Mutating a nanobody against a bacterial LysR-type protein

The target is a bacterial HTH lysR-type domain-containing protein, or possibly one domain of it: MDIDIRIMLRDQDGESFMGIGLMWLLAGIDKHRSISRAAREMDLSYPKALRMIKNVESGLGHAVVVRRKGGSEHGGAELTAFGQDFLRRYDRMQQRIKRFAVDAFKKAFAKPLADSDSD

The starting nanobody, numbered sequentially like the target: QVQLVESGGGLVQAGGSLKVSCAASGRTSNFPHAAWFRQAPGKEREFVSGITWFGGAEYADSVKGRFTISRDNTKNTVSLQMDSLKPEDTAVYYCAASKNFDATFENKRDFDYWGQGTQVTVSS

Every structure here, and every verdict on whether a mutation strengthens, weakens or preserves binding, is computed rather than measured.

Problem: Is binding gained or reduced with F101L in the nanobody's CDR3?

Solution: Reduced, the prediction says. Phe101 rests against the target's Ile20, Met23, Trp24 and Ala27, a hydrophobic helix face. With leucine, no reliable bound structure emerges, so the new contacts are unknown. A smaller, nonaromatic side chain may cover this surface too poorly. The starting design remains the baseline.

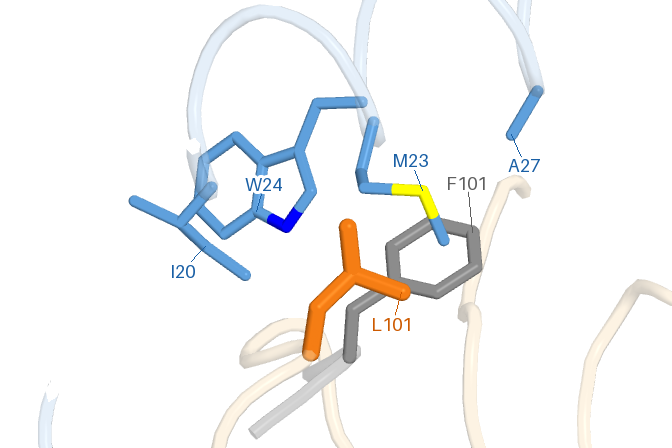
F101L near target Ile20, Met23, Trp24 and Ala27, with the old side chain in gray, the new one in orange and target residues in blue. Each close-up shows one of several predicted models, with close polar atoms joined by dashes; the text counts only contacts that most of the models share.

Problem: Does N107L, also in CDR3, damage the interface?

Solution: No, it is predicted to benefit binding. Asn107 only grazes the target's Asp2, whereas Leu107 settles against the target's Val102. Trading an underused polar group for a hydrophobic contact plausibly explains the gain. This variant becomes the baseline.

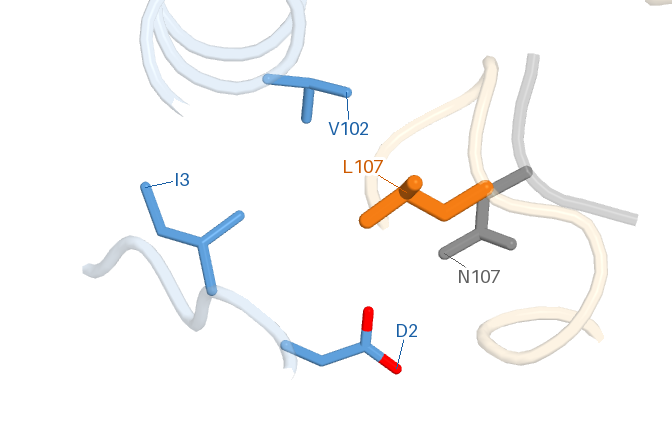
N107L with target Asp2, Ile3 and Val102.

Problem: Does F101Y confer improved recognition of the target?

Solution: No, predicted recognition worsens. Tyr101 still meets the target's Met23, Trp24 and Ala27 but leaves Ile20. Nearby, the binder's Pro32 loses target Trp24, and its Phe54 trades target Leu26 for Asp30. The added hydroxyl may be awkward on this nonpolar surface, unsettling its neighbors. Phe101 stays.

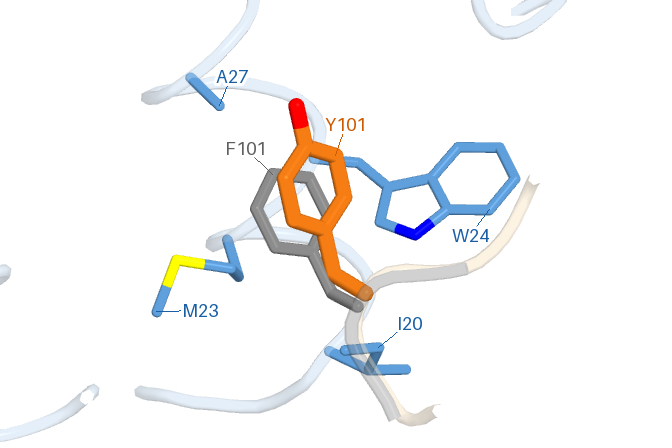
F101Y with target Ile20, Met23, Trp24 and Ala27.

Problem: Does pairing E58D in CDR2 with F101Y make the nanobody a weaker binder?

Solution: Yes, it is expected to be weaker. Asp58 forms a salt bridge with the target's Arg99, which Glu58 only brushes in this baseline. Tyr101 keeps phenylalanine's partners this time, including target Ile20, yet the binder's Pro32 again loses target Trp24. The result resembles F101Y alone, and neither mutation is kept.

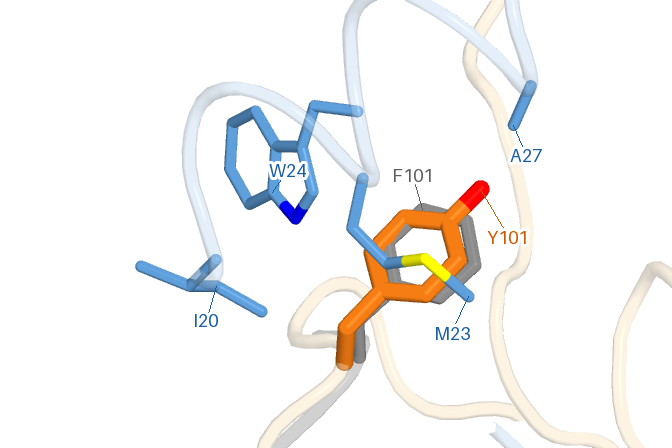
F101Y with target Ile20, Met23, Trp24 and Ala27.

Problem: Can you tell me whether F54L in CDR2, together with T104V in CDR3, improves or worsens binding?

Solution: It greatly worsens predicted binding. In the baseline, Phe54 nestles among the target's Met23, Leu26, Ala27, Leu79 and Leu87, while Thr104 lies against target Lys98. The variant cannot be placed on the target with confidence. Losing a ring from such a hydrophobic pocket is a plausible cause, but this pair cannot separate the mutations. Both are dropped.

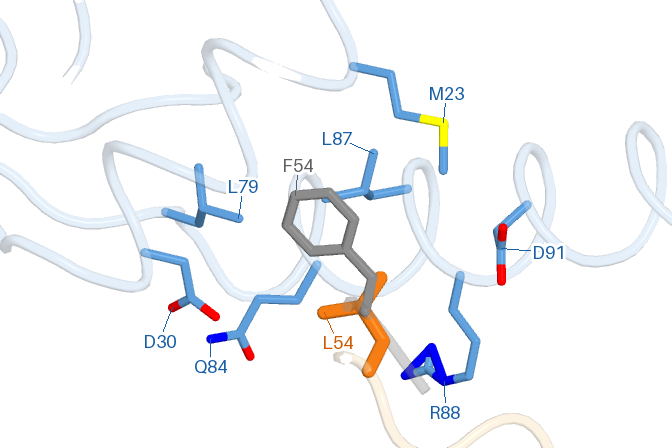
F54L with target Met23, Asp30, Leu79, Gln84, Leu87, Arg88 and Asp91.

Problem: Is binding gained or reduced with F105L in CDR3?

Solution: Neither; predicted binding is about the same. Like Phe105, Leu105 leans on the target's Gln95 and makes a backbone hydrogen bond to it, so the ring appears dispensable. The binder's Tyr59 and Asp61 lose their bonds to target Arg99 with no evident net cost. The baseline is unchanged.

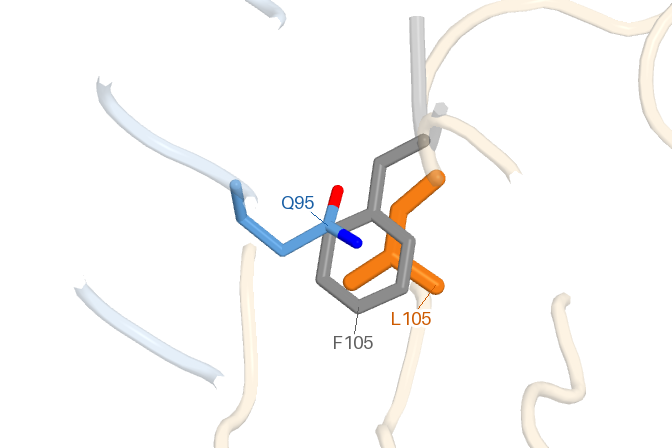
F105L with target Gln95.

Problem: Does combining E58D and T104V damage the interface?

Solution: No, binding is predicted to hold about level. Asp58 again pairs with target Arg99, and Val104 lies against target Lys98 as threonine does. However, the binder's Tyr59 and Asp61 let go of Arg99, while its Asp102 loses a backbone hydrogen bond to Lys98 and approaches the like-charged target Asp4. These changes may cancel out. Neither mutation is kept, but their tolerance here suggests that F101Y and F54L drive the losses in the earlier pairs.

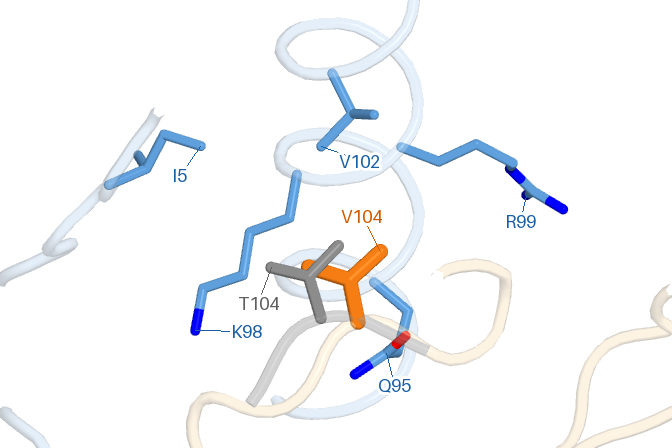
T104V with target Ile5, Gln95, Lys98, Arg99 and Val102.

Problem: Does F31I in CDR1, combined with F105L, confer improved recognition?

Solution: Yes, predicted recognition improves. Neither Phe31 nor Ile31 touches the target consistently, and Leu105 preserves the contacts with target Gln95. Elsewhere, the binder's Glu58 gains a salt bridge to target Arg99 as Tyr59 and Asp61 release it. The binder's Asn76 and Asn100 also gain hydrogen bonds to target Lys31 and Trp24, respectively.

Since F105L alone is neutral, the benefit probably comes from F31I or the combination, perhaps through a change in loop shape. Both mutations join N107L in the baseline.

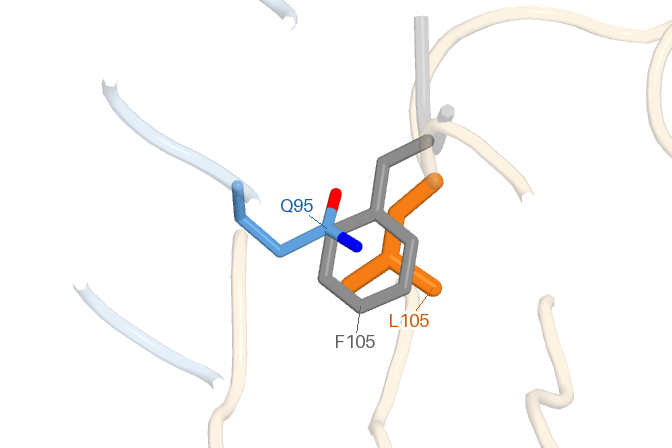
F105L with target Gln95.

Problem: Does D102L in CDR3 make the nanobody a weaker binder?

Solution: Yes, weaker by prediction. Leu102 retains aspartate's packing against target Ile20 and its backbone hydrogen bond to target Lys98, so the direct contacts do not explain the drop. The binder's Asn100 does lose its hydrogen bond to target Trp24, hinting at a disturbed loop. The mutation is set aside.

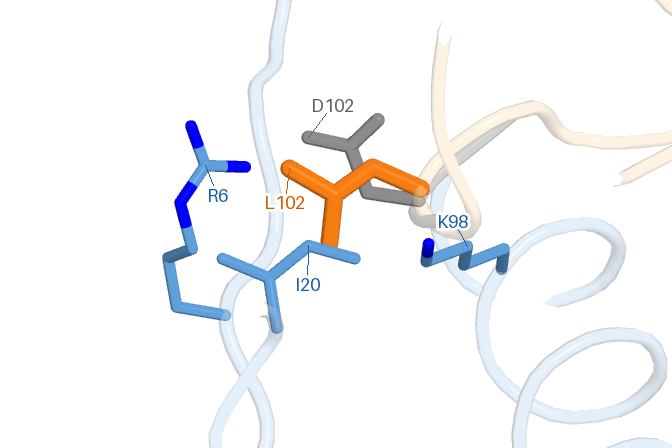
D102L with target Arg6, Ile20 and Lys98.

Problem: Can you tell me whether D102G improves or worsens binding?

Solution: It worsens modelled binding. Glycine keeps the backbone bond to target Lys98 but has no side chain to meet target Ile20. The bond from binder Asn100 to target Trp24 disappears again. As it goes with both leucine and glycine, aspartate may help hold CDR3 in shape. Asp102 stays.

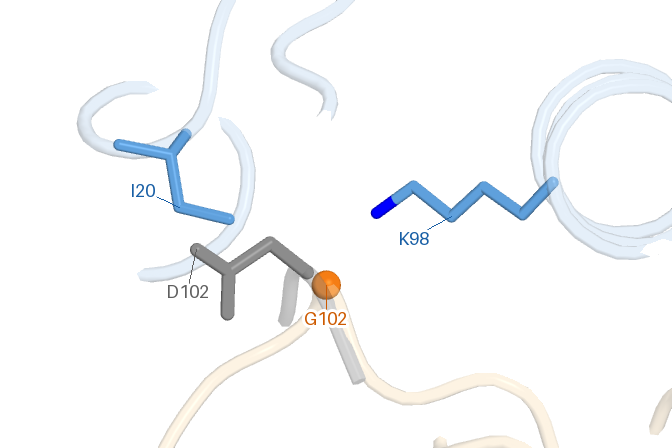
D102G with target Ile20 and Lys98.

Problem: Is binding gained or reduced with S29W in CDR1 plus L105T in CDR3?

Solution: Reduced, according to the prediction. Trp29, for all its bulk, only skims target Lys31, just as serine does. Thr105 still touches target Gln95 but loses the backbone hydrogen bond, possibly because its branching shifts the loop. The binder's Phe101 gains a backbone bond to target Gln94, while its Glu58 and Asn76 lose their bonds to target Arg99 and Lys31. Either mutation could be responsible, and neither is kept.

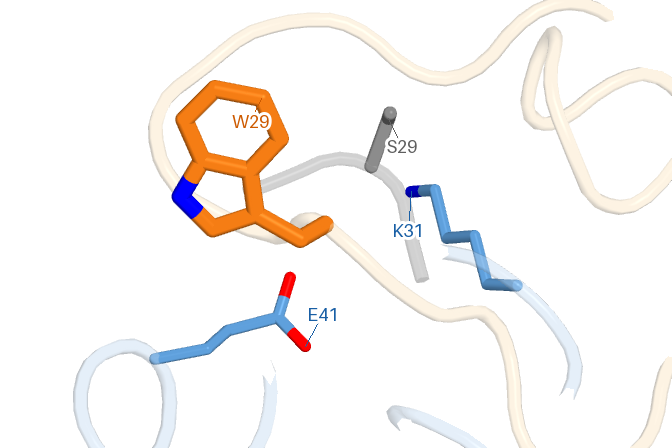
S29W with target Lys31 and Glu41.

Problem: Does F101L damage the interface of the current baseline?

Solution: Yes, predicted binding suffers greatly. Phe101 here covers the target's Ile20, Met23, Trp24 and Ala27, and leucine once more yields no trustworthy bound structure. Seeing this in two backgrounds suggests that hydrophobicity alone is insufficient and the broad, flat ring matters. The baseline stands.

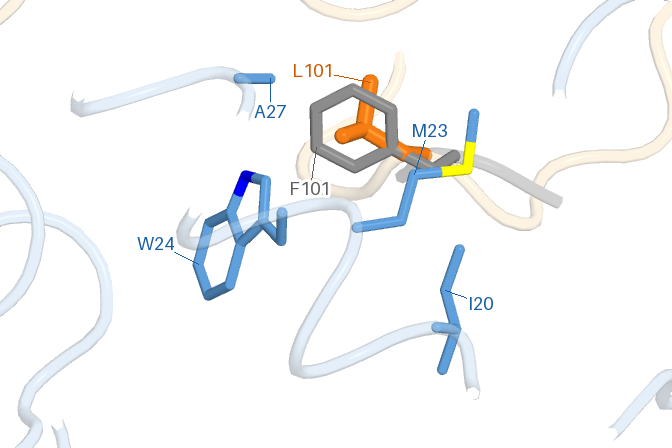
F101L with target Ile20, Met23, Trp24 and Ala27.

Problem: Does F54L on its own confer improved recognition?

Solution: No, computed recognition worsens. Leu54 keeps packing against the target's Leu87 and Asp91, but gives up Met23, Leu26, Ala27 and Leu79, along with the backbone hydrogen bond to Asp91. The binder's neighboring Trp53 loses target Asp30 and Lys31, and its Asn100 loses target Trp24. New backbone bonds from binder Asn73 and Ala103 to target Lys31 and Lys98 evidently do not compensate. Leucine seems too small for the pocket, so Phe54 is retained.

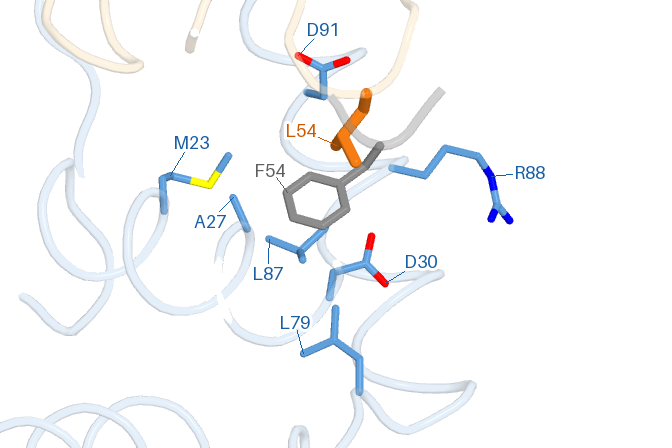
F54L with target Met23, Ala27, Asp30, Leu79, Leu87, Arg88 and Asp91.

Problem: Does G56T in CDR2 make the nanobody a weaker binder?

Solution: No, it is predicted to be a stronger one. Gly56 has no lasting contact with the target. Thr56 hydrogen-bonds to the backbone of target Arg88 and fits against target Asp91 and Arg92. A compact side chain with a hydroxyl seems well suited to this polar stretch of helix. G56T enters the baseline.

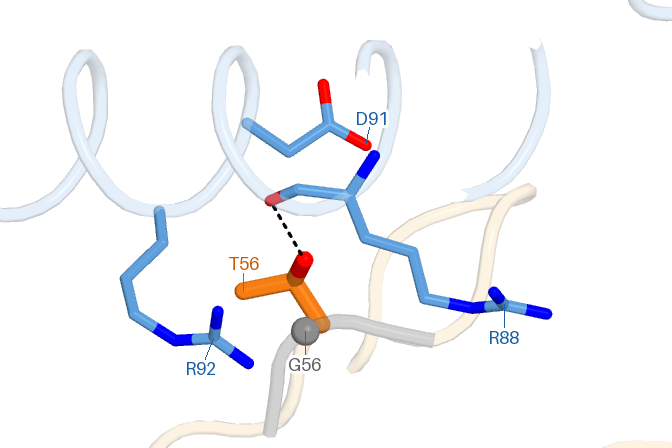
G56T with target Arg88, Asp91 and Arg92.

Problem: Can you tell me whether F101Y improves or worsens binding with Thr56 in place?

Solution: It is predicted to worsen it. Phe101 now contacts the target's Met23, Trp24 and Ala27, and tyrosine loses Met23. The binder's Thr52 gains contact with target Gln95, and its Phe54 and Thr56 add interactions with target Asp91. But binder Asn30, Pro32 and Phe54 part from target Glu41, Trp24 and Leu26, respectively. Pro32 loses Trp24 in every Tyr101 variant, suggesting that the hydroxyl disrupts this corner of the interface. Phe101 stays.

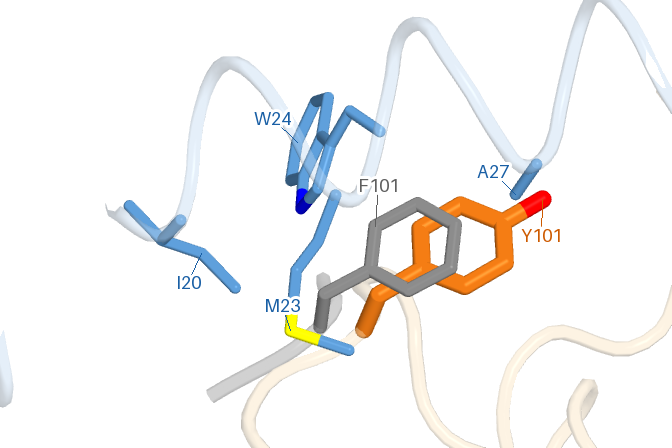
F101Y with target Ile20, Met23, Trp24 and Ala27.

The best design carries F31I, G56T, F105L and N107L. It is predicted to bind far better than the starting nanobody, with moderate confidence in the modelled interface.

Its sequence: QVQLVESGGGLVQAGGSLKVSCAASGRTSNIPHAAWFRQAPGKEREFVSGITWFGTAEYADSVKGRFTISRDNTKNTVSLQMDSLKPEDTAVYYCAASKNFDATLELKRDFDYWGQGTQVTVSS

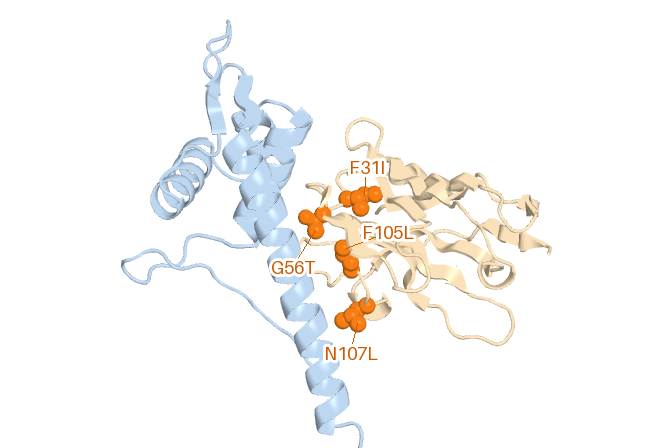
The whole final complex, with the target in pale blue, the binder in pale orange and side chains that differ from the start as orange spheres.

The predictions favor a binder anchored by two phenylalanines: Phe101 on the target's Met23, Trp24 and Ala27, and Phe54 in the pocket that extends to target Leu26, Leu79 and Leu87. Around them, they favor a small hydrogen-bonding residue, Thr56, beside target Arg88, and a hydrophobic one, Leu107, against target Val102. They also favor keeping the binder's Asp102 and, perhaps indirectly, Ile31 together with Leu105.

Binder position 105 accepts phenylalanine or leucine, both of which preserve the backbone bond to target Gln95. An acidic residue at binder position 58 complements target Arg99, and the binder's Trp53, untested here, contacts target Ala27, Asp30 and Lys31. The predictions argue against leucine at either phenylalanine anchor, tyrosine at 101, leucine or glycine at 102, and the pairing of Trp29 with Thr105.